Scientist: The target is a nuclear transport factor 2 family protein, with this sequence: MKQTIFVLLSLFVSYKAFSQIDTTSYPKERAQIKELMRNRKPDLQIDCKDFIAVGAKGDISFSHEAWQGVQSKQKVVFKSVRPVPGNEFIRIYDGNMAVVNFLINVLLEVDGREVNMKVRRLEVFHKTVTGWCRVAGQGTEVDEKLFPVKAN

The starting minibinder is: SSYYDALLASLRSMVERLANAPDADDDEMEAMFNYALSFAQSLLSQLIDALASDEDGDEDDDEILKEASELNSKLLDLREEFRERRRKRKQQ

A model of the two together, with the target as the first chain:
Amino acid sequence: MKQTIFVLLSLFVSYKAFSQIDTTSYPKERAQIKELMRNRKPDLQIDCKDFIAVGAKGDISFSHEAWQGVQSKQKVVFKSVRPVPGNEFIRIYDGNMAVVNFLINVLLEVDGREVNMKVRRLEVFHKTVTGWCRVAGQGTEVDEKLFPVKAN
Amino acid sequence: SSYYDALLASLRSMVERLANAPDADDDEMEAMFNYALSFAQSLLSQLIDALASDEDGDEDDDEILKEASELNSKLLDLREEFRERRRKRKQQ
């Protein structure tokens, strides 16, 4: 009986550590970032003039245009891109900086073979007088054998 | 969406012209390929970003993503074929 209570208290403490990420402050800015991330508008280029991108293999690009050029050189077929639910975290600082972490599942075809991978995204946004733009983007391919993605 | 369908139709038209037309001036051809590839990447980037953040993604958009990436791959092949013809002409 005493050992069972001790184990339950242990689990309780672990559970609270996940709840420390702020999800409610700056609700207007959060809504703006969510809308920007769902960007389907034809002419909206969301990257700042000083945008820096890092690809999942560690390649670096110093502009939106340079980043597009890297992606256009790859002979891959994208079959599906989807967010993995429960893995989006938006942190807003001073109402004018947003740090966004999320996880996507990407299904590709490369040389006739299917490749399924998860990519953790880090994106950073800055709010100017003309609105938000993305200053940084980075993808990291998850090695699921070393770092399993937990089901929610 | 009808917006992405229109962009895909434009990309498809550019690829058909480059696949079927005889070579123009070398610098002009290079510029045409680079424009079409930039257009393809803009469409791919927009669509990937939209699908990456939308849990209720549309299956029609999946098909647009797939075809856009296939057309991008075809453009890369066509440009390499053009560059090979260009190299052979310069050797003669």

Colleague: Every structure and every effect on binding here is computed, not measured.

Scientist: What does Leu51→Met do in the binder's second helix?

Colleague: Predicted affinity is about unchanged. Methionine rests on the target's Val81 just as leucine does, so either greasy side chain seems to serve. The starting design remains the current lead.

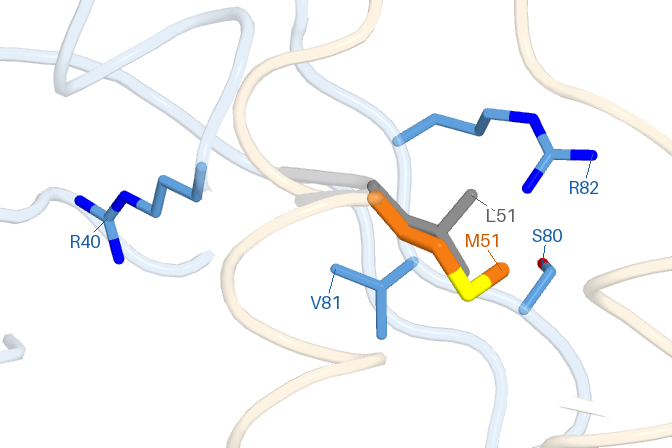
Leu51→Met near the target's Ser80, Val81 and Arg82, with the old side chain gray, the new one orange and target residues blue. Dashes in these pictures mark polar contacts in a single prediction; the text counts only contacts that most of the models share.

Scientist: And Glu55→Gln, in the loop after that helix?

Colleague: It comes out level in the prediction, so glutamate stays. Glutamate lies against the target's Pro83 and Pro85, while glutamine only grazes its Arg38. Neither that packing nor the negative charge appears essential.

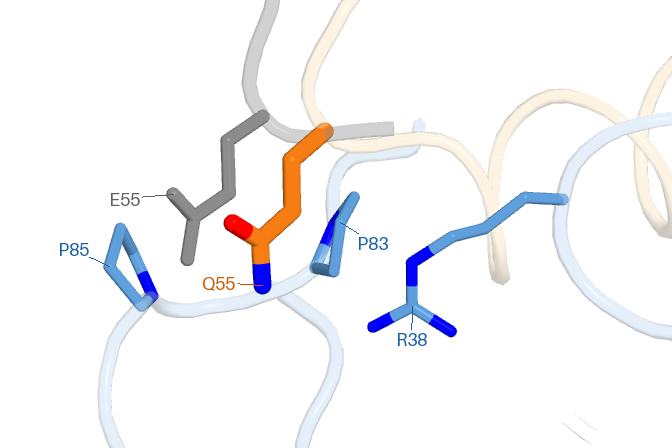
Glu55→Gln with the target's Arg38, Pro83 and Pro85.

Scientist: How about Leu65→Phe in the third helix?

Colleague: Predicted affinity falls sharply, and the substitution is dropped. Leucine sits against Phe78 on a target strand, but with phenylalanine the binder cannot be placed reliably. A rigid ring may be too bulky there.

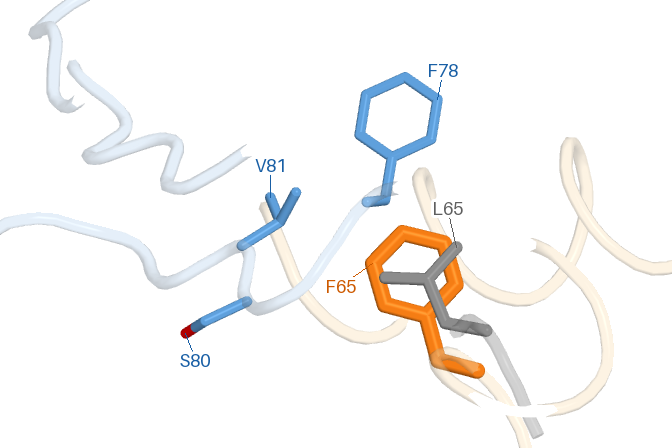
Leu65→Phe with the target's Phe78, Ser80 and Val81.

Scientist: What comes of Gln46→Phe in the second helix?

Colleague: It scores about the same as the current lead and is not kept. Glutamine only brushes the target's Lys41 and Pro42, whereas the ring lies against both and Arg40. Covering more of this loop brings no predicted benefit.

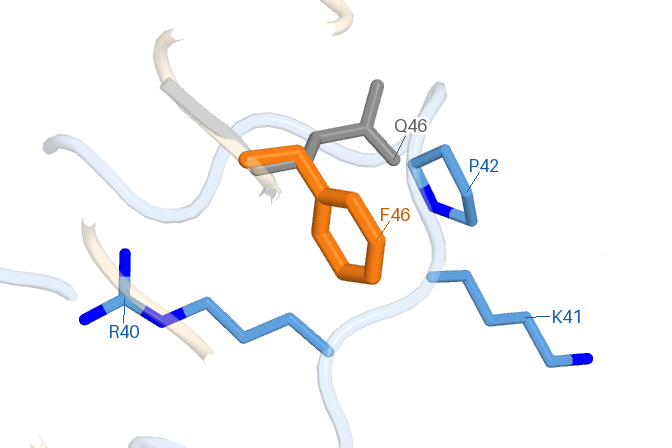
Gln46→Phe beside the target's Arg40, Lys41 and Pro42.

Scientist: And Ala52→Gly, further along that helix?

Colleague: Predicted affinity holds steady, and alanine remains. Its methyl group meets the target's Ile104, while glycine just skims that residue and neighbors such as Val81 and Phe102. The methyl apparently contributes little.

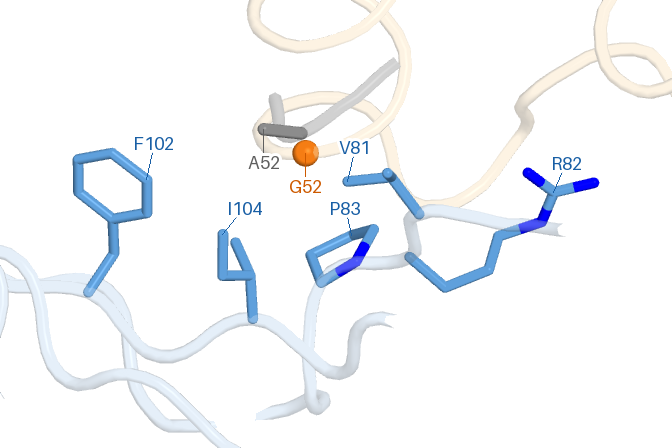
Ala52→Gly with the target's Val81, Phe102 and Ile104.

Scientist: What about Asp49→Ser, also in the second helix?

Colleague: The prediction shows no real change, so it is set aside. Aspartate makes only glancing contact with the target's Met37 and Arg134, and serine with Met37 alone. There seems to be little to lose.

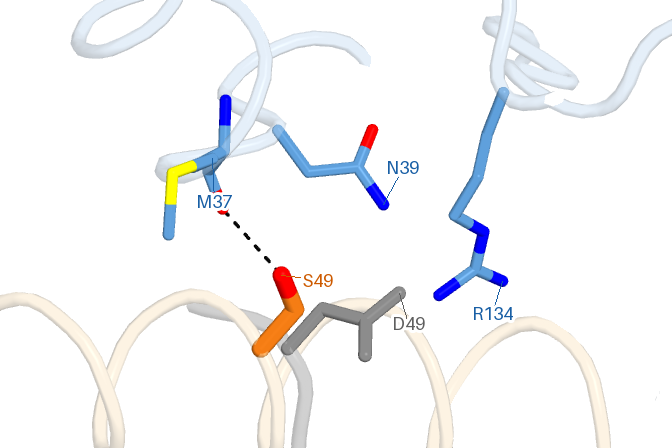
Asp49→Ser near the target's Met37 and Arg134.

Scientist: How does Tyr3→Arg fare in the first helix?

Colleague: It ties with the current lead in the prediction, and tyrosine stays. The ring leans on the target's Lys41 and Pro42; arginine instead hydrogen-bonds to Asn39 and the Arg40 backbone. Elsewhere, binder Asn72 loses its bond to the backbone of target Ser72. The gains and losses may cancel.

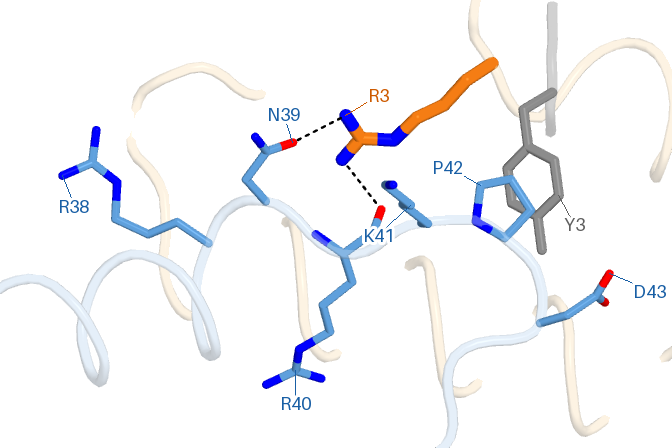
Tyr3→Arg beside the target's Asn39, Arg40, Lys41 and Pro42.

Scientist: What happens with Asp62→Ser in the third helix?

Colleague: It comes out far behind in the prediction and is discarded. Aspartate forms a salt bridge with the target's Arg82, which a short, neutral serine cannot replace. No dependable binding position emerges for the variant, suggesting that this charge pair anchors the binder.

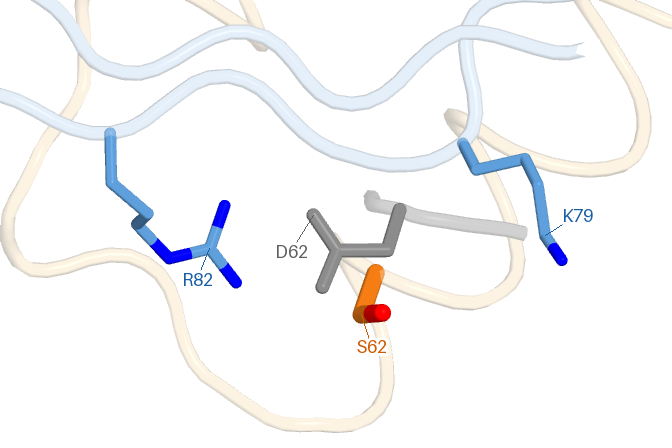
Asp62→Ser, laid onto the earlier design's pose, with the target's Lys79 and Arg82.

Scientist: Back in the loop, what does Glu55→Lys do?

Colleague: Predicted affinity decreases steeply, so glutamate stays. Lysine leaves the target's two prolines, pairs with its Glu88 and touches its Met37 and Phe102. The binder shifts: its Leu51 loses target Val81, its Ser53 loses target Met37, and its Asp56 ends up near the like-charged Glu88. Since neutral glutamine is tolerated, the positive charge may be pulling the binder into a poorer position.

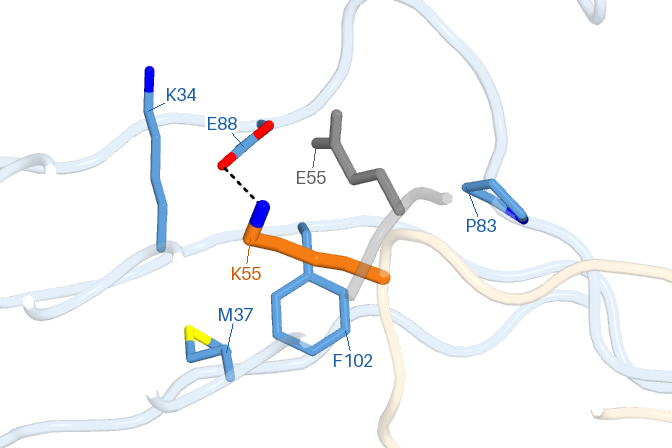
Glu55→Lys, with the old binder laid onto the new pose, near the target's Met37, Pro83, Glu88 and Phe102.

Scientist: And its neighbor, Asp54→Met?

Colleague: Predicted affinity hardly moves, and aspartate is retained. It has slight contact with the target's Pro83, and methionine merely brushes Pro83 and Arg82. The hydrophobic chain seems to find nowhere to settle.

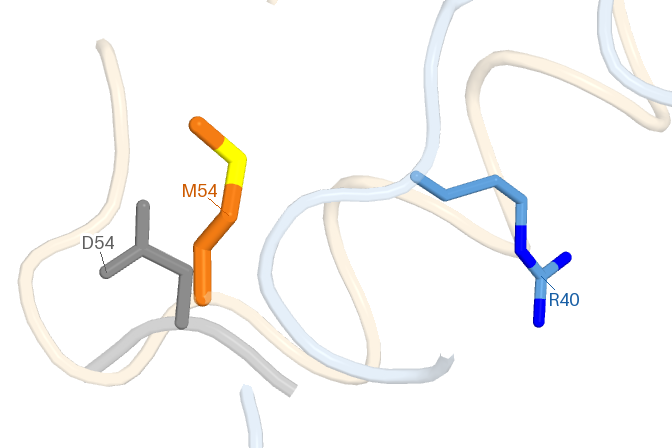
Asp54→Met with the target's Arg40.

Scientist: What does the round with Ala52→Tyr show?

Colleague: It scores below the current lead and is dropped. Alanine touches the target's Ile104, and tyrosine adds Val81, Phe102 and Arg121. Those extra contacts don't explain the loss, though with glycine tolerated, crowding is a plausible cause.

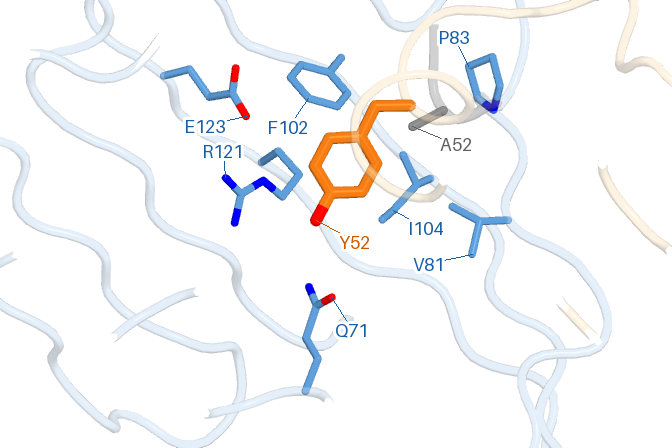
Ala52→Tyr among the target's Val81, Phe102, Ile104 and Arg121.

Scientist: What about Gln46→Asn?

Colleague: Predicted affinity rises, and this becomes the current lead. Where glutamine only grazes the target loop, the shorter asparagine rests on Pro42 and hydrogen-bonds to its backbone. Binder Asp58 also gains a backbone hydrogen bond to target Arg82, and binder Leu65 reaches target Ser80. Both of those also appear with phenylalanine at 46, without benefit, so the well-placed amide is the likelier cause.

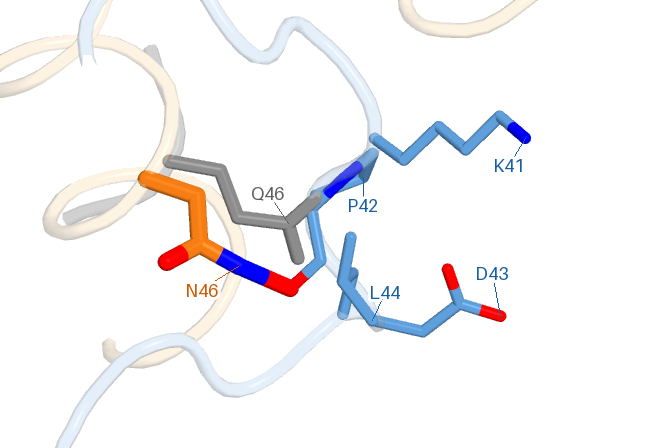
Gln46→Asn beside the target's Lys41, Pro42, Asp43 and Leu44.

Scientist: On that design, how does Lys66→Glu do in the third helix?

Colleague: It comes out even in the prediction, so lysine stays. Both residues bond backbone to backbone with the target's Phe78. Glutamate adds packing on Val77 and a salt bridge to Lys79, but approaches the target's Glu109, and binder Ala52 loses target Ile104. Those costs may offset the attraction.

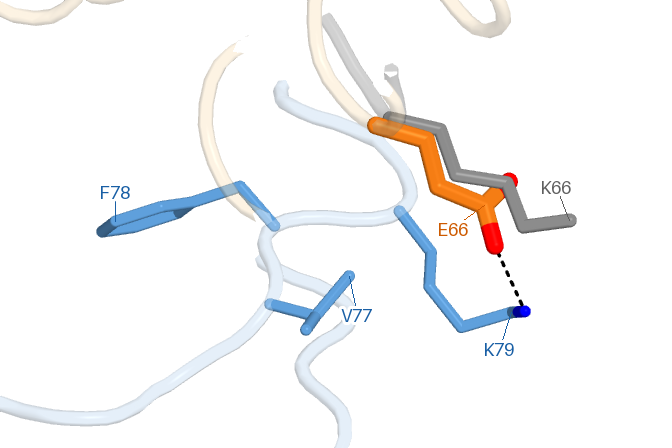
Lys66→Glu with the target's Val77, Phe78 and Lys79.

Scientist: And Tyr4→Glu in the first helix?

Colleague: There is no clear change in predicted affinity, and it is not adopted. Tyrosine hydrogen-bonds to the target's Arg40 backbone and lies on Pro42. Glutamate trades both for packing and a salt bridge with Arg40, apparently an even exchange.

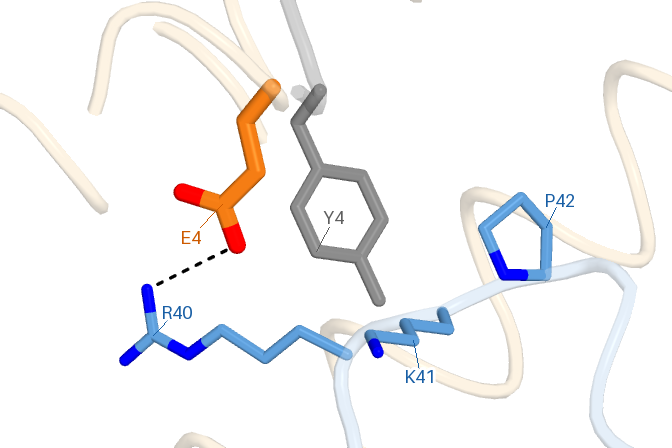
Tyr4→Glu beside the target's Arg40, Lys41 and Pro42.

Scientist: What comes of Glu59→Trp, early in the third helix?

Colleague: Predicted affinity falls, so glutamate remains. It lies at the fringe of the target's Arg82, while tryptophan finds no lasting partner, and binder Asp58 loses its backbone bond to that arginine. Swapping an acid for a bulky ring may unsettle this edge.

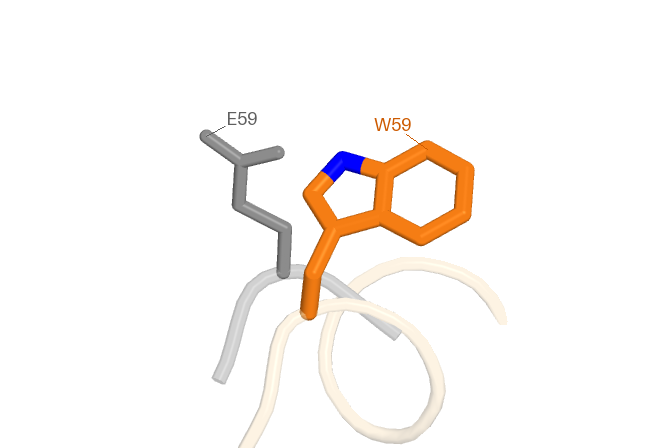
Glu59→Trp, with no target residue close enough to be drawn.

Scientist: How about Leu65→Met?

Colleague: It comes out ahead in the prediction and takes over as the current lead, alongside Asn46. Leucine touches the target's Phe78 and Ser80, and methionine extends to Val81 too. A flexible, unbranched chain can probably follow this strand where phenylalanine cannot. Binder Ser42 also gains a hydrogen bond to target Gln68, and binder Asn46 and Ser53 bond to the backbones of target Lys41 and Arg38, respectively. The bond from binder Asp58 to Arg82 disappears, so it is evidently dispensable.

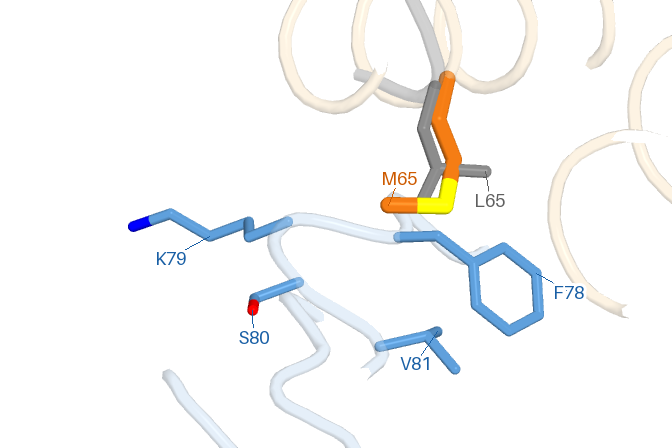
Leu65→Met along the target's Phe78, Lys79, Ser80 and Val81.

Scientist: And Asn72→Lys, further along the third helix?

Colleague: Predicted affinity increases, and the substitution is kept. Asparagine hydrogen-bonds to the backbone of the target's Ser72. Lysine lies against that serine and bonds to the backbones of Gln71 and Gln74, where a target helix ends. Exposed carbonyls at a helix end suit a positive group, which may explain the gain. Binder Ser45 also picks up a hydrogen bond to target Gln68, while binder Tyr3 and Asn46 lose theirs to target Asp43 and Lys41, respectively.

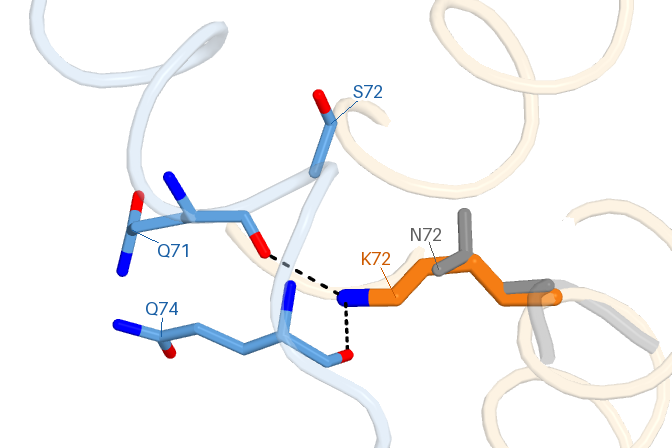
Asn72→Lys with the target's Gln71, Ser72 and Gln74.

Scientist: Which design is best overall?

Colleague: The one combining Gln46→Asn, Leu65→Met and Asn72→Lys. It comes out far ahead of the start in the prediction, with a confidently modelled interface. Its sequence is: SSYYDALLASLRSMVERLANAPDADDDEMEAMFNYALSFAQSLLSNLIDALASDEDGDEDDDEIMKEASELKSKLLDLREEFRERRRKRKQQ

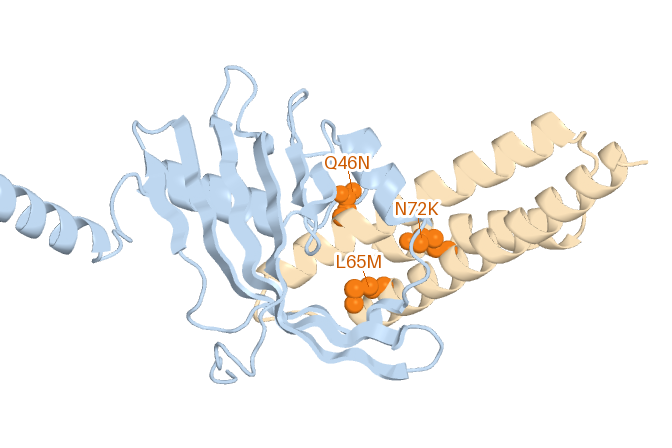
The final complex, with the target pale blue, the binder pale orange and the side chains that differ from the start as orange spheres.

Scientist: So what does this target want from a binder?

Colleague: The predictions favor a flexible hydrophobic side chain at binder position 65, lying along the target strand from Phe78 to Val81, and an acid at 62 to pair with the target's Arg82. They also favor hydrogen bonds to exposed target backbone: a short amide at 46 for Pro42 and Leu44, and a long, positively charged side chain at 72 for Gln71 and Gln74.

In the final model, binder Ile48 and Leu51 add hydrophobic packing around target Val81. Binder Ser53 and Ser69 bond to the target backbone, and binder Asp49, Asp54, Asp61 and Asp77 pair with basic target residues, though the substitutions tried at 49 and 54 make little difference on the starting design. Binder positions 3, 4, 51 and 66 also tolerate the changes tried.

The predictions argue for keeping 52 small, and against aromatic rings at 52, 59 and 65, lysine at 55, or removing the acid at 62. Extra contacts or a new salt bridge do not by themselves raise predicted affinity.